User: A helix-borne phenylalanine, with tryptophans nearby, marks the site on this target, a DUF2199 domain-containing protein from Micromonosporaceae.

Target: MDEVAFFTHPNRARRPGASRRRWGIRVNGDDLRLLAAEATRDLWLAELSSEDHPELRWRFVLDQHCDLWASELATPSRLLFGEPDDDHRRSQGLWDGRVPLLGCASCGDWECWPLLAMIRVDEDTVVWSAFVQPHRKQWGELPIGPYTFDRAAYEATLAEPEALDADPGWAWSLTGDDPQT

Starting minibinder: MSRIERHIEVLEELLKEAKENPDDLDILEEHYLDAHGRALYIGAEAPGSKYADRAESLYREISDLVREGKERQ

This is the structural model for those sequences.
């Protein structure tokens, strides 16, 4: 069984909604934003090889996503049970029943650069699988997961996310260090 | 207003703020990363469009400001 831990943290001060909270996700102790960065690293480095500012490339990859709003994922939301109910999130077949788990760091919302996953809920388990970036269909399914969670533990952390005073991802976003160098 | 048009408006504001802070590398680099992401989104959503061309132009102006600011250190 994999482990998920939900938490909340403040939004960044210079973005709209500075008083609102974000919904953070750790999987097996790792921030999902970092897992997404690692999974897309080689894809981005190939795409960005001719761009200016090579010293910022890894920071770009690290900063591609933000956490979603806590109001979007906290109870009574059903998004974390795999129930997308907004047609614009499913528009044009980009979703195939997937839901966003991360949003776009640039806009602060989910639509323009989400991380999507399929969520399947059974009597005893919750499975996250089939992770994609819909704006890079040529990348195919990303090498993230699949993850199988104990359903009771999943629901417990969803009901009572840890409230943090700061975004734990702030430090890696500022340094931009590539962990593979 | 469309989502793409809202991104263009933000790109224009990012460039304006970058020009107002030409020696603040923290601001310049954050604006560059933000602008890059928006340009890539517009390029994927509306490839070959006037919006994709405009977004790339704005992004490149911010990129130049980062280079110039680093050269003044």
């Amino acid at each position: 069984m994999d482990e998920v831990a939900f938490f909340t943290h403040p939004n960044r001060a210079r973005r709209p909604g500075a008083s609102r909270r974000r919904w953070g996700i750790r999987v097996n102790g790792d921030d999902l934003r970092l897992l997404a960065a690692e999974a897309t690293r080689d894809l981005w480095l190939a795409e960005l090889s001719s761009e200016d500012h090579p010293e910022l490339r890894w920071r770009f990859v690290l900063d591609q996503h933000c956490d979603l709003w806590a109001s979007e994922l906290a109870t009574p939301s059903r998004l974390l049970f795999g129930e997308p109910d907004d047609d614009h999130r499913r528009s044009q077949g980009l979703w195939d029943g997937r839901v966003p788990l991360l949003g776009c760091a640039s806009c602060g919302d989910w639509e323009c650069w989400p991380l999507l996953a399929m969520i399947r809920v059974d009597e005893d388990t919750v499975v996250w699988s089939a992770f994609v970036q819909p704006h890079r269909k040529q990348w195919g399914e990303l090498p993230i997961g699949p993850y199988t969670f104990d359903r009771a533990a999943y629901e417990a952390t969803l009901a009572e996310p840890e409230a943090l005073d700061a975004d734990p991802g702030w430090a890696w976003s500022l340094t931009g260090d590539d962990p593979q160098t | 207003m469309s989502r793409i048009e809202r991104h263009i408006e933000v790109l224009e504001e990012l460039l304006k703020e970058a020009k107002e802070n030409p020696d603040d590398l923290d601001i310049l680099e954050e604006h560059y990363l933000d602008a890059h992401g928006r340009a890539l989104y517009i390029g994927a959503e509306a490839p070959g469009s006037k919006y994709a061309d405009r977004a790339e132009s704005l992004y490149r102006e911010i990129s130049d400001l980062v280079r110039e600011g680093k050269e003044r250190q």

How are substitutions judged?

Advisor: Each design modifies the incumbent, the best binder so far, and is compared with it. All structures and binding outcomes here are predictions, not experimental findings.

User: The first design changes the binder's L to Y at position 33, D to N at 34, S to E at 63 and V to I at 66. What happens?

Advisor: Originally, position 33 meets target R59 and F60, 34 meets S106, and the others meet H53. The design scores far below the start. It has no reliable pose, so contacts cannot identify a culprit.

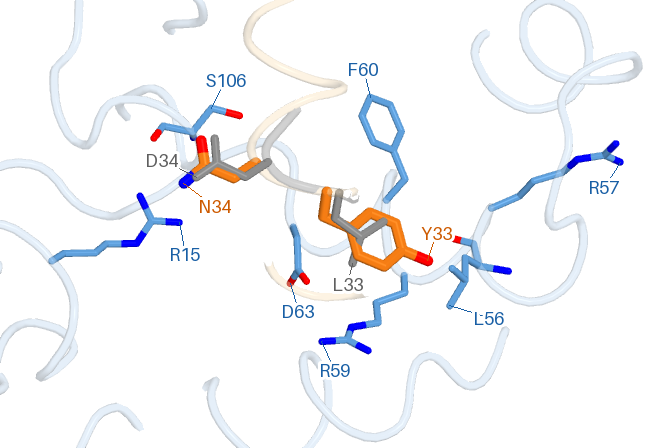
L to Y at 33 and D to N at 34, overlaid on the earlier pose, with old side chains gray, new ones orange and target residues, including F60 and S106, blue. In every panel, a dashed line is a polar contact in that particular model; the discussion ignores those that don't recur across predictions.

User: What about G to L at position 37, in helix 2?

Advisor: The glycine only grazes target F60 and S106. Leucine scores far above it and is carried forward. It nestles against target F60, Q64, S106 and W113, probably filling a hollow with nonpolar surface while steadying the helix.

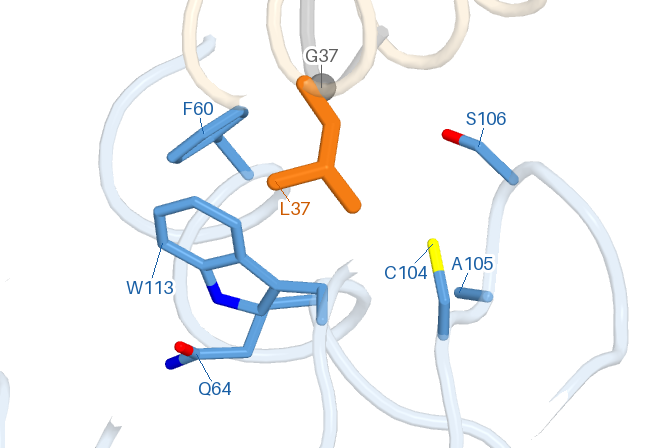
G to L at 37, near target F60, Q64, S106 and W113.

User: And L to H at position 40?

Advisor: The leucine rests against target W44 and F60. Histidine scores level, so leucine stays. It keeps W44 but trades F60 for a hydrogen bond to target R136, apparently an even exchange.

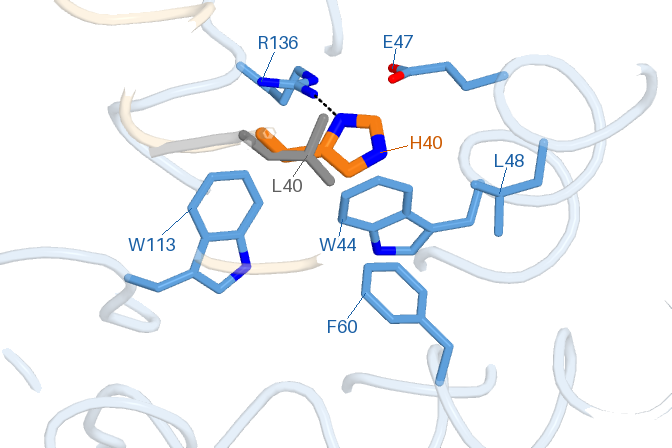
L to H at 40, near target W44, F60 and R136.

User: E to H at position 30, H to R at 36, Y to F at 41 and R to Q at 67?

Advisor: Position 36 touches target E51 and F60, and 41 touches C112 and H135; the others are marginal. This scores below the incumbent. The new arginine forms a salt bridge with target E51 and the phenylalanine keeps tyrosine's partners, leaving the drop unexplained.

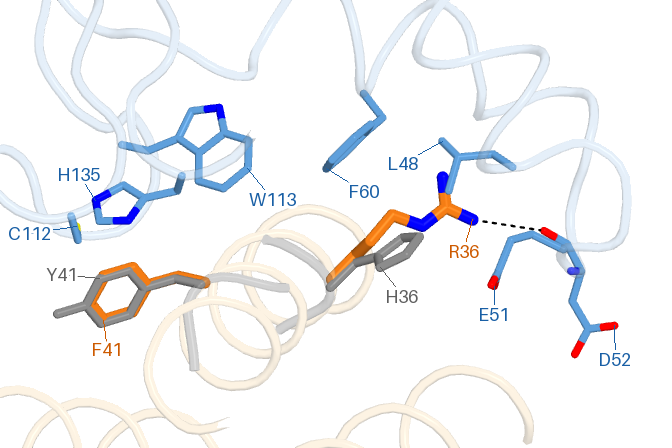
H to R at 36 and Y to F at 41, near target E51, F60 and H135.

User: R to K at position 3, L to S at 37, R to H at 60 and R to S at 67?

Advisor: Binder R3 and R60 pair with target E111 and E51 respectively, L37 fills its hollow, and R67 brushes target H53. The design scores far below the incumbent. Lysine keeps its bridge, but histidine does not, and serine hardly reaches target F60. Reopening the hollow probably contributes.

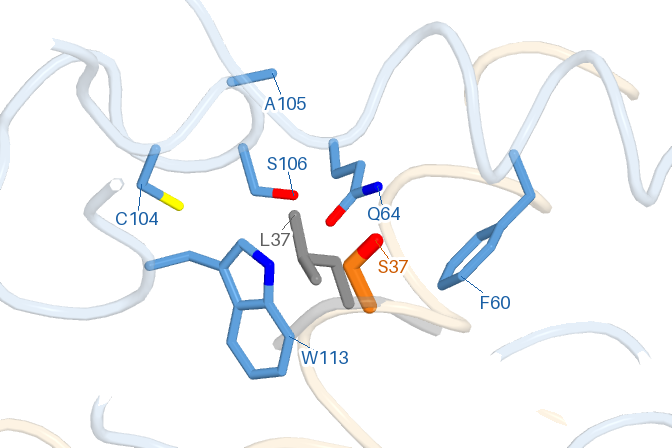
L to S at 37, near target F60 and S106.

User: How does E to I at position 29 fare?

Advisor: The glutamate touches target L56 and pairs with R59, but lies near negatively charged E55. Isoleucine scores about the same and is not adopted. It keeps only L56, so lost attraction and relieved repulsion may cancel.

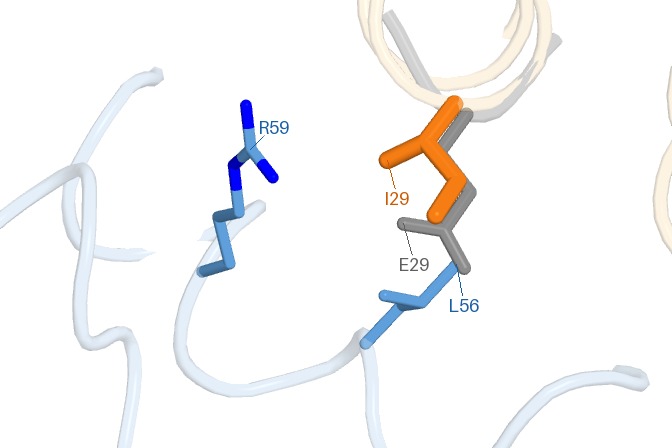
E to I at 29, beside target L56 and R59.

User: E to D at position 29, L to F at 37, L to K at 40 and V to I at 66?

Advisor: The glutamate pairs with target R59, both leucines touch F60, and the valine meets H53. Together these score below the incumbent. The R59 bridge disappears, and lysine leaves the target's rings for E47 and E51. Phenylalanine still reaches target F60 and W113, but binder D34 loses target S106, possibly through crowding.

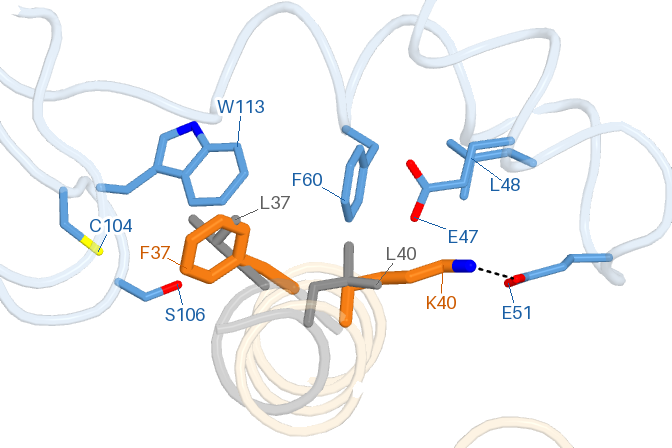
L to F at 37 and L to K at 40, near target E47, E51, F60 and W113.

User: E to R at position 30, H to R at 36, L to V at 37 and Y to Q at 59?

Advisor: Position 30 skims target R12 and R59, 36 and 37 share F60, and 59 hydrogen-bonds to E51. The result scores far below the incumbent. Both arginines find polar partners, but valine misses target Q64, and binder positions 59 and 60 lose target E51. Any of these losses could matter.

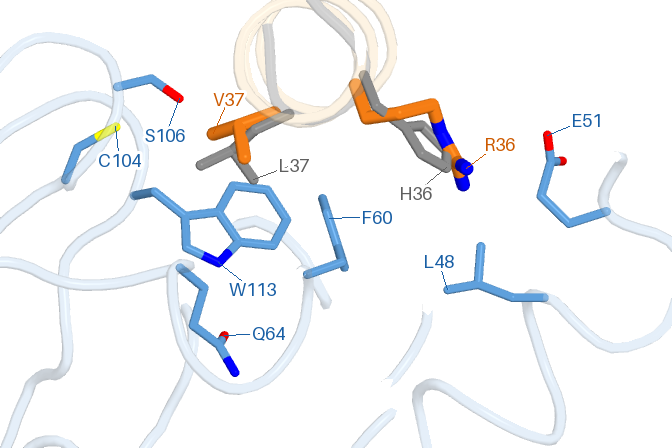
L to V at 37 and H to R at 36, near target E51, F60 and Q64.

User: What of H to N at position 31?

Advisor: The histidine has no lasting target contact. Asparagine scores level, leaving the incumbent in place. It merely brushes target R14, presumably too lightly to matter.

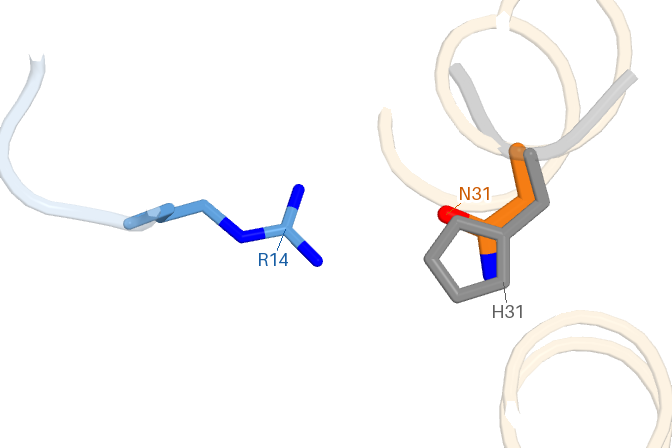
H to N at 31, beside target R14.

User: Y to I at position 32, L to H at 37, L to Y at 40 and K to F at 70?

Advisor: The tyrosine contacts target D52, H53 and L56, the leucines cover the aromatic patch, and the lysine pairs with target E55. This design scores far below the incumbent. No dependable pose emerges, so a poor fit of polar rings against that patch is only a guess.

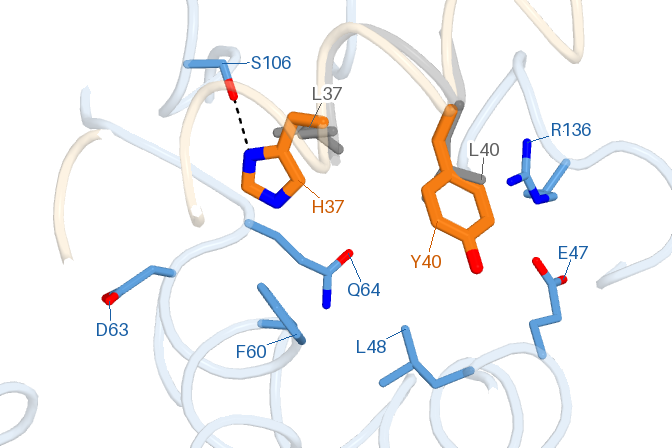
L to H at 37 and L to Y at 40, with target F60, Q64 and R136.

User: D to L at position 34, R to N at 38, Y to A at 41 and R to H at 60?

Advisor: Positions 34 and 38 hydrogen-bond to target S106, 41 lies against C112 and H135, and 60 pairs with E51. The combination scores far below the incumbent. Leucine retains only its backbone's hydrogen bond to S106, alanine touches target W113 but loses H135, and the E51 bridge goes. A looser hold on the target's loops may contribute.

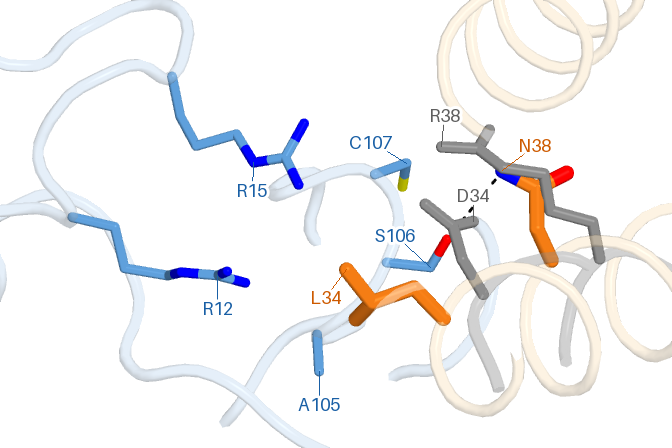
D to L at 34 and R to N at 38, near target S106 and C107.

User: D to E at position 26, I to L at 27, E to I at 29 and L to F at 40?

Advisor: Positions 26 and 27 lack steady partners, 29 meets target L56 and R59, and 40 meets W44 and F60. This scores above the incumbent, and all four substitutions carry forward. Binder E26 takes over the bridge to target R59, while F40 adds target L48, W113 and R136. Better charge placement and broader packing are both plausible, but neither is isolated.

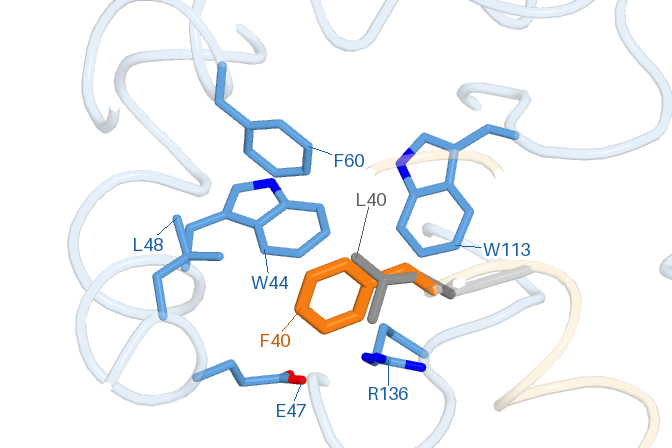
L to F at 40, among target W44, L48, F60, W113 and R136.

User: And Y to H at position 59?

Advisor: In the new incumbent, this tyrosine has no stable target partner. Histidine scores about the same and is not kept. It finds no partner either, which likely explains the tie.

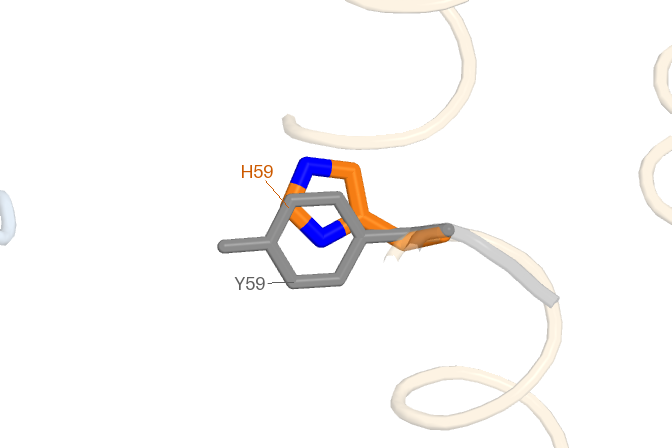
Y to H at 59, with no target residue close enough to draw.

User: E to M at position 30, Y to W at 32, L to V at 33 and K to T at 70?

Advisor: Position 30 now pairs with target R14, 32 touches H53 and L56, 33 touches R59 and F60, and 70 holds H53 and E55. The design scores below the incumbent. Tryptophan gains target F60, but valine loses R59 and the R14 and E55 bridges vanish, perhaps outweighing that gain.

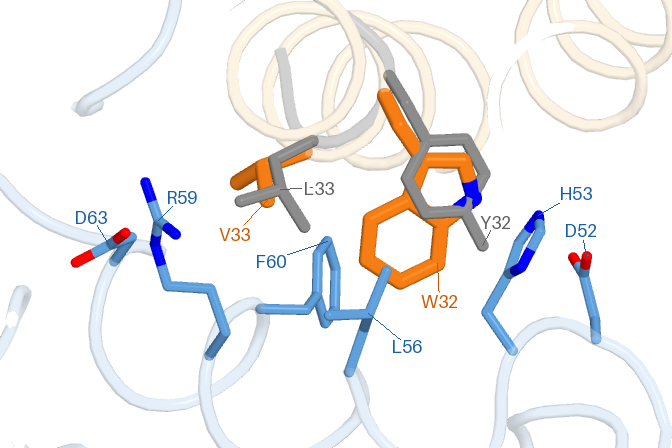
Y to W at 32 and L to V at 33, near target H53, L56, R59 and F60.

User: What does F to W at position 40 do?

Advisor: The phenylalanine sits among target W44, L48, F60, W113 and R136. Tryptophan scores below it. The larger ring picks up target E47 but loses F60 and W113, suggesting it cannot settle into the same space.

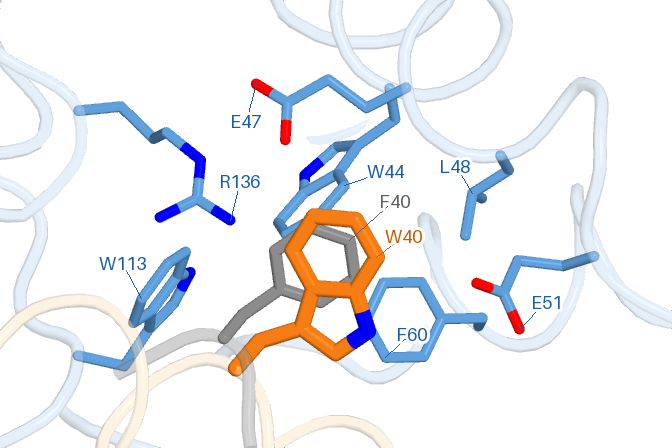
F to W at 40, near target W44, E47, F60 and W113.

User: K to Q at position 70?

Advisor: The lysine hydrogen-bonds to target H53 and pairs with E55. Glutamine scores level, so lysine remains. Its hydrogen bond to E55 seems an adequate replacement.

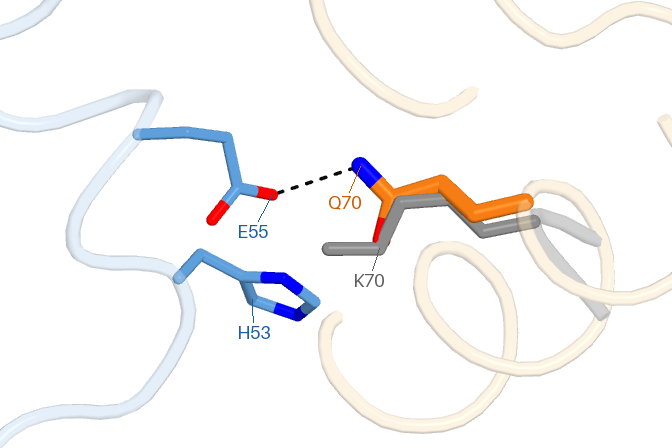
K to Q at 70, beside target H53 and E55.

User: E to D at position 26, H to K at 36, L to A at 37 and G to A at 69?

Advisor: Position 26 pairs with target R59, 36 touches F60, 37 touches F60, Q64 and W113, and 69 has no steady partner. This scores below the incumbent. Lysine gains a bridge to target E51, but aspartate loses R59 and position 37 keeps only F60. Binder F40 also loses target W113 and R136, so positions 37 and 40 may support each other.

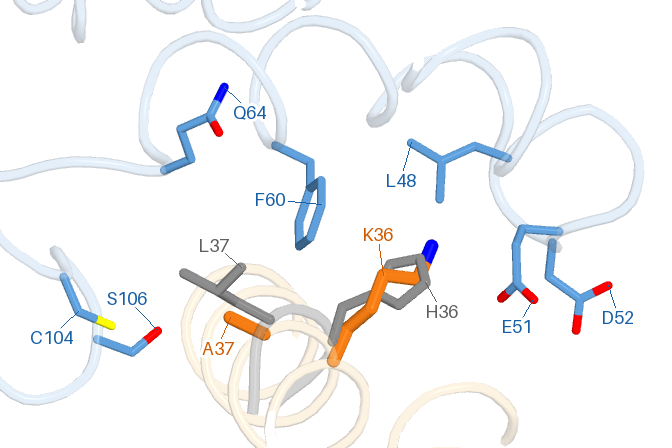
L to A at 37 and H to K at 36, near target E51, F60 and Q64.

User: And F to I at position 40?

Advisor: The ring contacts target W44, L48, F60, W113 and R136. Isoleucine scores on a par with it, and the incumbent stands. It retains W44, F60 and W113, suggesting these aromatic partners matter more than having a ring.

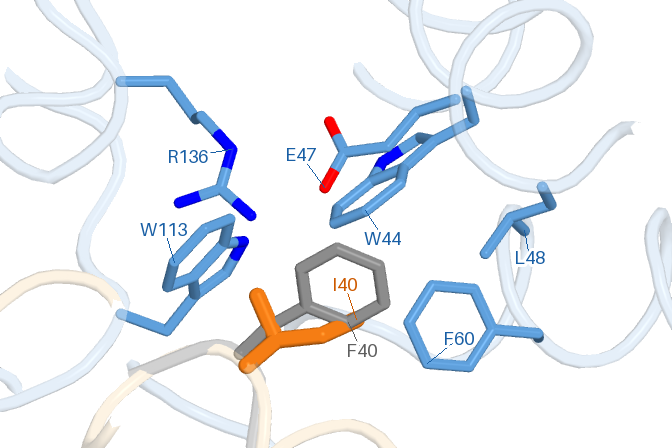
F to I at 40, near target W44, F60 and W113.

User: Which design is best overall?

Advisor: The one with E26, L27, I29, L37 and F40, which scores far above the start and has a confidently predicted interface.

Final binder: MSRIERHIEVLEELLKEAKENPDDLELLIEHYLDAHLRAFYIGAEAPGSKYADRAESLYREISDLVREGKERQ

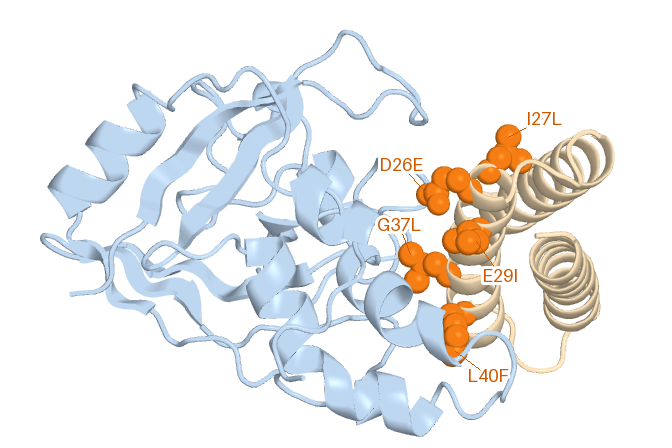
The final complex, target pale blue and binder pale orange, with side chains that differ from the start as orange spheres.

User: What does this target want from a binder?

Advisor: The predictions favor nonpolar side chains from helix 2 against target F60, W113 and W44. Leucine at binder position 37 is the clearest gain. Position 40 suits phenylalanine or isoleucine, and histidine matches leucine there.

Around this core, on less direct evidence, they favor binder D34 and R38 hydrogen-bonding to target S106, Y41 against target C112 and H135, and glutamates at 26 and 30 facing target R59 and R14. Helix 3 rests on target H53, with lysine or glutamine at binder position 70 reaching target E55.

They disfavor tryptophan at 40 and glycine at 37. Every design that replaces binder L37 scores below its incumbent, although each also carries other substitutions.